Student: What is the target, and where does the binder meet it?

Tutor: It is an ester cyclase, possibly just one domain of the protein. The site combines helical surface with loops and a little strand, and it carries both acidic and basic side chains. Every structure and binding outcome here is predicted by computation, and none is measured.

Student: The target sequence is: MRSATSTALRVVARNLELYDTGNVAGADEVFAPDVIDHNPAGDAASGIDGMRALIAAVRDGFTGTQHRILFQQELPGGWVVLHWRMTGTHTGDAFGFAASGNPVDINGTDIIRVVDGEITEIHHVEELLKLTQQISSGAQSA

The starting binder, a nanobody, is: QVQLVESGGGLVQAGGSLRLSCAASGSISSFSRTGWYRQAPGKQRELVAAIFKSGSTDYADSVKGRFTLSRDNAKNTVYLQMNSLKPEDTAVYYCNVRTKEYYWGQGTQVTVSS

How do they fit together?

Tutor: I number each chain sequentially, without an antibody numbering scheme. The binder's CDR2 loop faces the target's Arg10 and Glu29. CDR1 and CDR3 reach the target's Asp28, Glu118 and nearby backbone, while framework residues meet its Asp116.

Student: Is the Tyr102→His variant of the binder predicted to bind more strongly?

Tutor: Yes, it appears to, and it becomes the baseline. In CDR3, both rings lie against the target's Glu118 and hydrogen-bond to it. The binder's Arg33 gains a hydrogen bond to the target's Gly117 backbone, so the smaller ring may let its neighbours settle better.

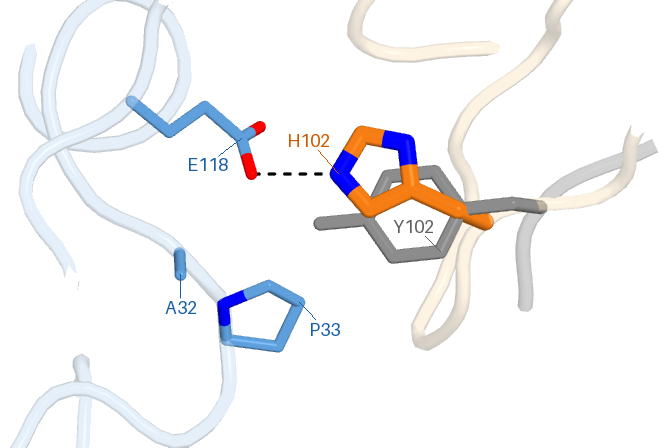
Tyr102→His beside the target's Ala32, Pro33 and Glu118, with the old side chain gray, the new one orange and target residues blue. These views use one predicted model apiece and draw its polar contacts as dashes; some don't hold up in repeat predictions, and the text doesn't count them.

Student: Does Lys53→Arg bind less or more avidly than the baseline?

Tutor: Less avidly, by prediction. This CDR2 lysine has no consistent contact, whereas arginine forms a salt bridge with the target's Asp28. However, the binder's Asp58 loses its bridge to the target's Arg14, and that may outweigh the gain.

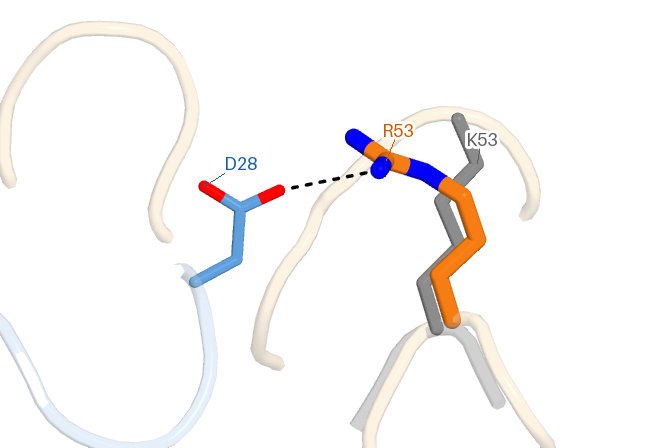
Lys53→Arg with the target's Asp28.

Student: Does Arg98→Asn leave the target bound more firmly?

Tutor: No, far less firmly in the model, with no reliable placement of the binder. Arg98 in CDR3 forms salt bridges with the target's Asp28 and Glu118, hydrogen-bonds to its Phe31 backbone and rests against Pro33. Short, neutral asparagine presumably cannot span that acidic stretch.

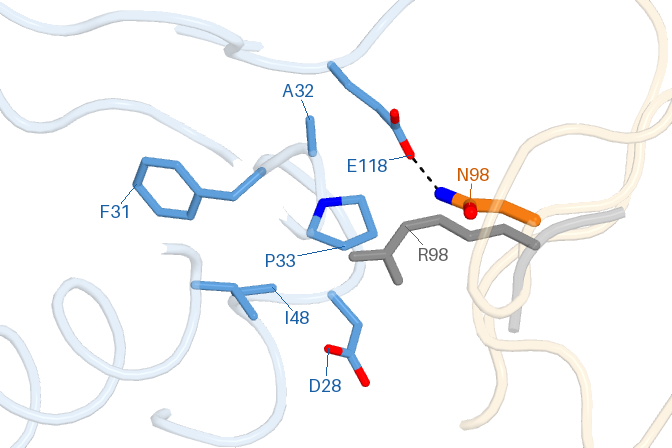
Arg98→Asn among the target's Asp28, Phe31, Pro33 and Glu118.

Student: Explain what Asp58→Glu does to binding.

Tutor: It severely impairs predicted binding, leaving the arrangement uncertain. Asp58 in CDR2 pairs with the target's Arg10 and Arg14. Glutamate keeps the charge but adds a methylene, which suggests that the acid's exact position matters.

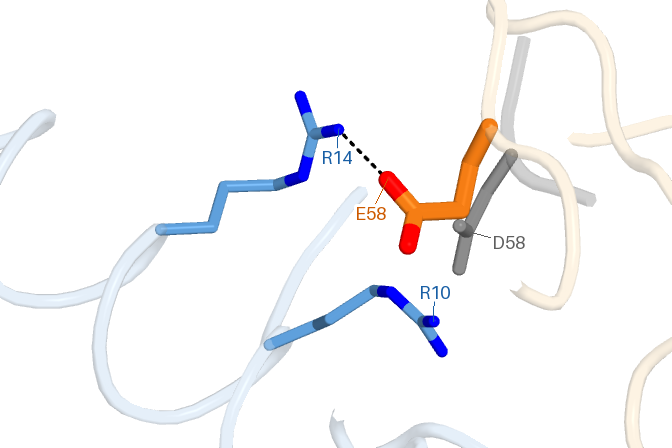
Asp58→Glu with the target's Arg10 and Arg14.

Student: Is Ser56→Asp predicted to bind more strongly?

Tutor: No, it appears to bind more weakly. This CDR2 serine only grazes the target's Glu29. Aspartate puts a negative charge beside that acid, and the two probably repel.

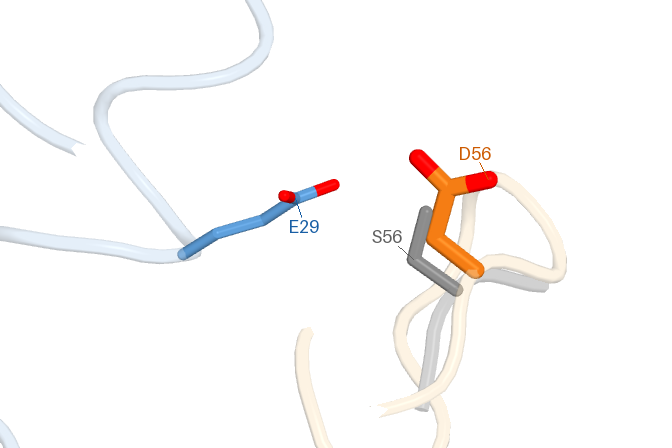
Ser56→Asp with the target's Glu29.

Student: Is Tyr59→Phe a less or more avid binder?

Tutor: About equally avid in the prediction, so the baseline stays. Tyr59 in CDR2 has only marginal contact with the target's Arg10. Phenylalanine hydrogen-bonds to that arginine through its backbone, and the tyrosine hydroxyl seems dispensable.

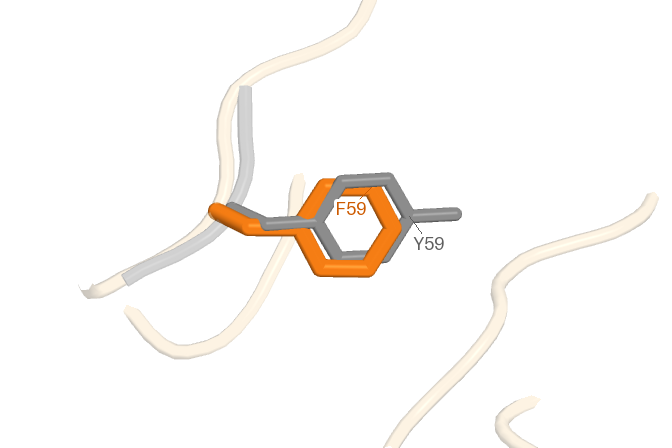
Tyr59→Phe, with no target residue near enough to be drawn.

Student: I'm curious whether Ser32→Asn holds the target more firmly.

Tutor: No, the computed hold is less firm. Ser32 in CDR1 sits against the target's Asp28. Asparagine keeps that contact and adds a hydrogen bond, while the binder's Arg98 gains contact with the target's Glu118. Those gains don't explain the decline.

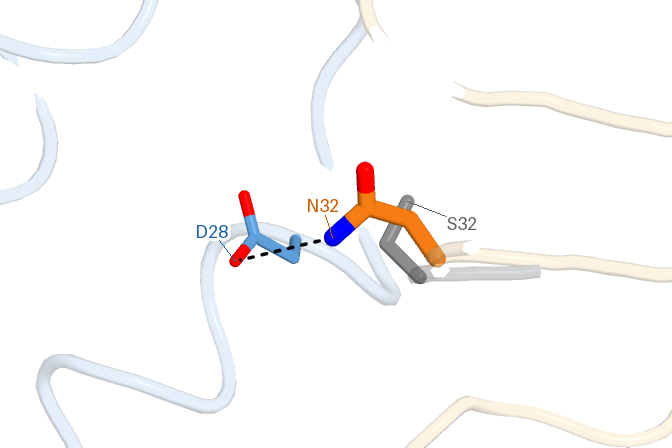
Ser32→Asn with the target's Asp28.

Student: What does Arg33→Val do to binding?

Tutor: It greatly impairs predicted binding, and no trustworthy complex emerges. Arg33 in CDR1 hydrogen-bonds to the backbone of the target's Glu29 and Gly117 and lies along Glu118. Valine lacks the reach, charge and side-chain donors that this surface seems to require.

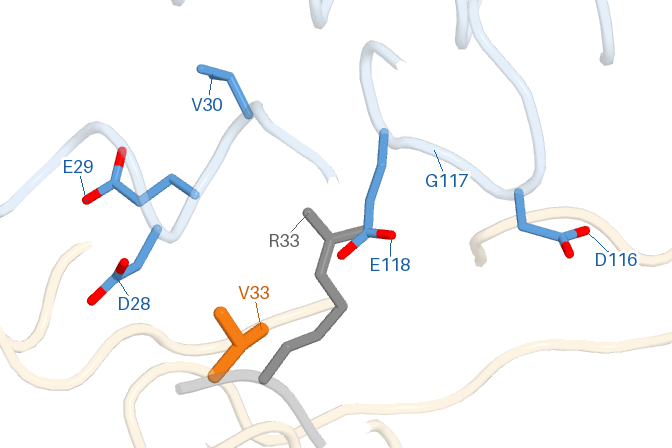
Arg33→Val with target residues including Glu29, Gly117 and Glu118.

Student: Is Phe52→Leu predicted to bind more strongly?

Tutor: Yes, it appears stronger, and it is carried forward with His102. Both side chains nestle against the target's Arg14 and Glu29 from CDR2, but with leucine the binder shifts. Its Ser32 gains a hydrogen bond to the target's Asp28 backbone, and its Leu47 meets the target's Asp116, forming a backbone hydrogen bond.

In exchange, the binder's Tyr37 loses its hydrogen bond to Asp116, and its Asp61 leaves the target's Ala4 and Thr5. The smaller, more flexible side chain may allow better seating overall.

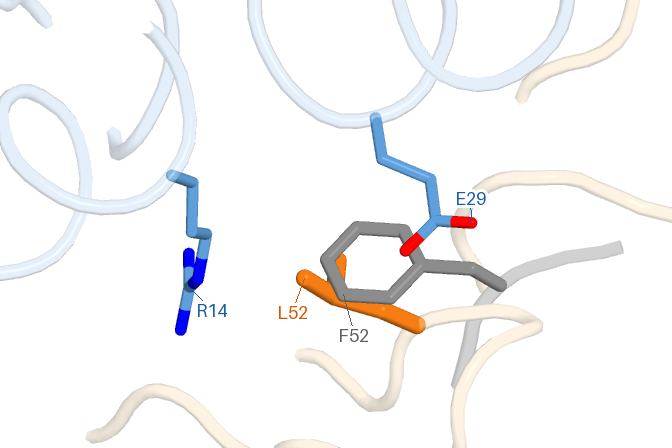
Phe52→Leu with the target's Arg14 and Glu29.

Student: Does Arg33→His bind less or more avidly than this new baseline?

Tutor: Far less avidly, by prediction, without a dependable binding position. Although close to the target's positive Arg14, Arg33 now forms a salt bridge with Glu118 and hydrogen bonds to the Asp116 and Gly117 backbone. Histidine is polar, but like valine it is shorter and usually uncharged, so it likely cannot sustain that network.

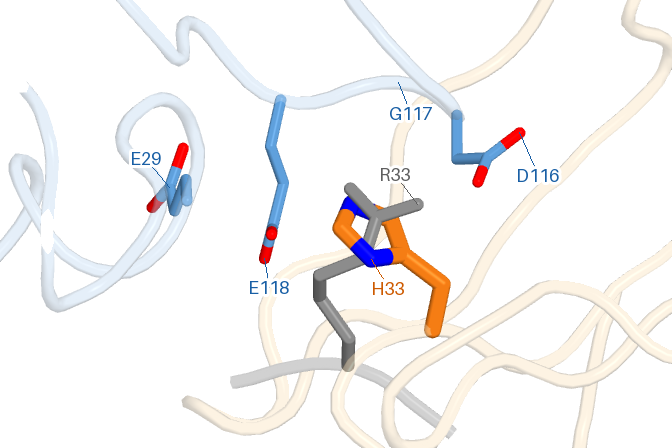
Arg33→His with the target's Glu29, Asp116, Gly117 and Glu118.

Student: Does Asp58→Ser give a firmer hold?

Tutor: No, a much looser one is predicted, and the placement becomes doubtful. Asp58 touches the target's Thr7 and bridges to Arg10 and Arg14, and serine removes the charge. Taken with glutamate, this suggests the position needs both an acid and a short side chain.

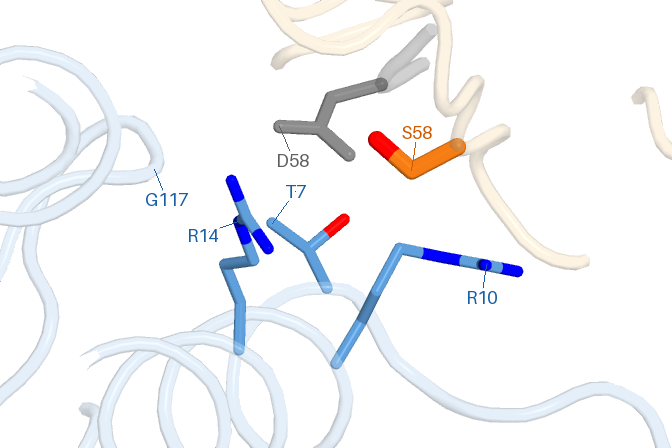
Asp58→Ser with the target's Thr7, Arg10, Arg14 and Gly117.

Student: Explain the effect of Ser54→Phe.

Tutor: It sharply impairs modelled binding, and no convincing fit is found. Ser54 in CDR2 hydrogen-bonds to the target's Glu29. Phenylalanine removes the hydroxyl and adds a bulky ring, and either change could be responsible.

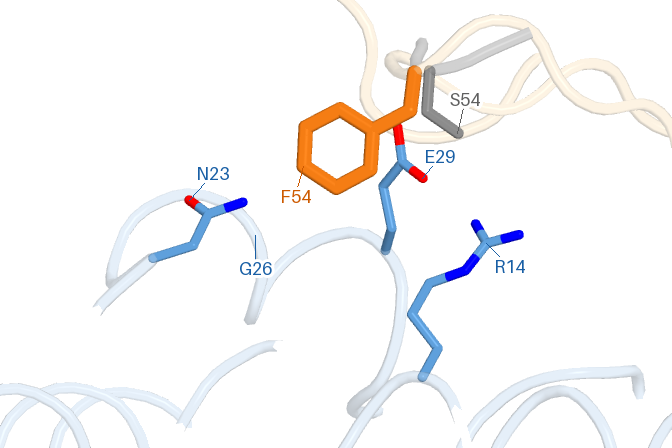
Ser54→Phe with the target's Arg14, Asn23, Gly26 and Glu29.

Student: Is Arg98→His predicted to bind more strongly?

Tutor: No, it appears far weaker, with no credible docking. Arg98 links the target's Asp28 and Glu118 and hydrogen-bonds to the backbone of Asp28 and Phe31. Histidine, like asparagine, probably lacks the length and steady positive charge for this.

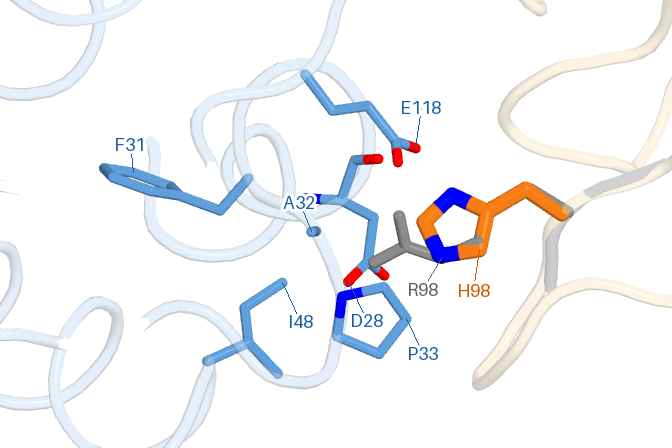
Arg98→His, laid onto the earlier design's pose, with the target's Asp28, Phe31, Pro33 and Glu118.

Student: Does Ser56→Thr bind less or more avidly?

Tutor: Less avidly, the model indicates. Both residues just brush the target's Arg14. The binder's Arg33 even loses its close approach to that like charge, so the contacts offer no explanation. Threonine's branch might suit the loop's shape poorly.

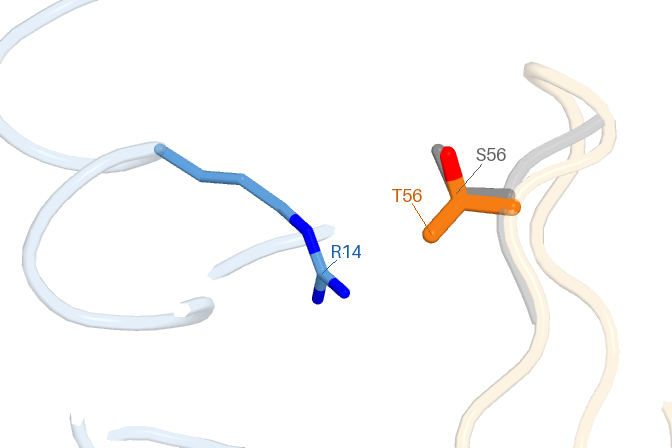
Ser56→Thr with the target's Arg14.

Student: With Leu52 in the baseline, does Lys53→Arg leave the target bound more firmly?

Tutor: Yes, more firmly in the prediction, and it joins the baseline. Lysine only skims the target's Glu29, whereas arginine bridges to Asp28 and hydrogen-bonds to Glu29 through its own backbone. The binder's Arg98 gives up its bridge to Asp28, and its His102 loses contact with the target's Pro33.

This time the binder's Asp58 keeps its bridge to the target's Arg14. Only position 52 differs from the earlier attempt, so the shifted seating with leucine plausibly accommodates the arginine.

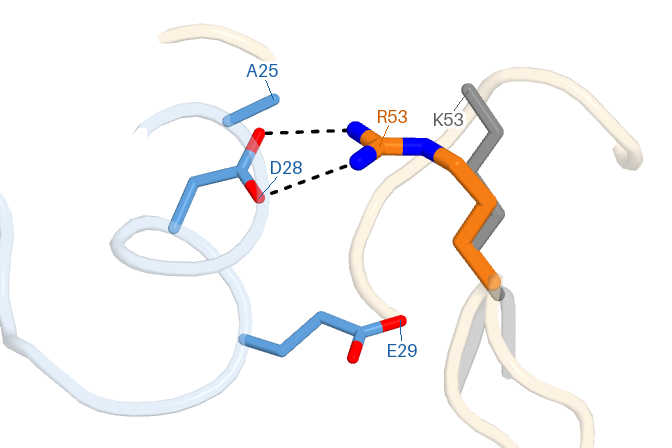
Lys53→Arg with the target's Ala25, Asp28 and Glu29.

Student: What does Ser56→Gly do to binding?

Tutor: It leaves predicted binding about unchanged, and serine stays. The faint contact with the target's Arg14 disappears, suggesting that serine's side chain contributes little.

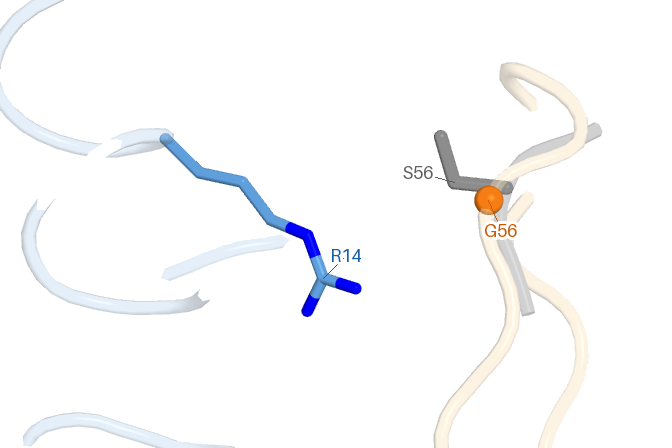
Ser56→Gly with the target's Arg14.

Student: Is Ser56→Pro predicted to bind more strongly?

Tutor: Yes, it appears stronger, and it is kept. Serine lightly touches the target's Arg14, and proline lightly touches both Arg10 and Arg14, while the binder's Arg33 loses some contact with the target's Gly117. Such faint contacts hardly explain the gain. Proline may fix CDR2 in a useful shape, which serine, glycine and threonine would not enforce.

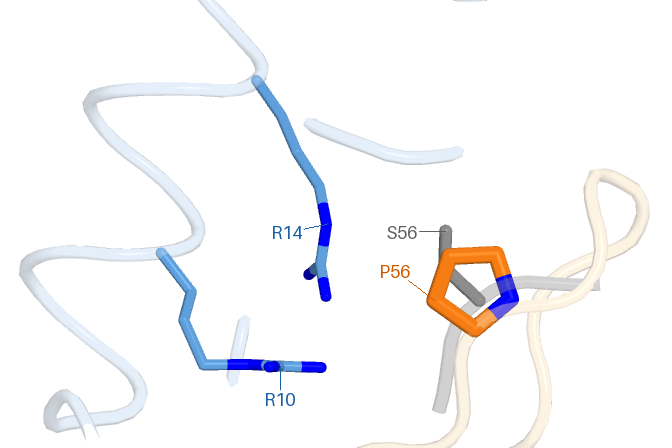
Ser56→Pro with the target's Arg10 and Arg14.

Student: Which design is best overall?

Tutor: The one carrying Phe52→Leu + Lys53→Arg + Ser56→Pro + Tyr102→His. It is predicted to bind far better than the starting design, with a confidently modelled interface.

Its sequence is: QVQLVESGGGLVQAGGSLRLSCAASGSISSFSRTGWYRQAPGKQRELVAAILRSGPTDYADSVKGRFTLSRDNAKNTVYLQMNSLKPEDTAVYYCNVRTKEHYWGQGTQVTVSS

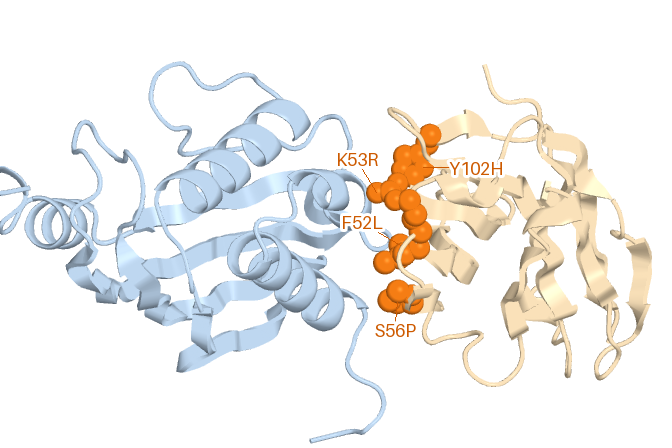
The whole final complex, with the target pale blue, the binder pale orange and the side chains that differ from the start as orange spheres.

Student: So what does this target want from a binder?

Tutor: The predictions favor precisely placed charges. Arginines at binder positions 33 and 98 reach the target's Glu118 and nearby backbone, while aspartate at 58 pairs with its Arg10 and Arg14. Serine at 54 supplies a small hydrogen-bonding partner for the target's Glu29.

Around those anchors, they favor leucine at 52 against the target's Arg14 and Glu29, histidine at 102 beside its Glu118, and proline at 56. Arginine at 53, paired with the target's Asp28, is favored with Leu52 but not with Phe52.

They disfavor shorter, neutral replacements at 33 and 98, a longer or uncharged residue at 58, a bulky ring at 54, aspartate or threonine at 56, and asparagine at 32. An added hydrogen bond or salt bridge does not by itself ensure better predicted binding, so judge each by what happens across the whole interface.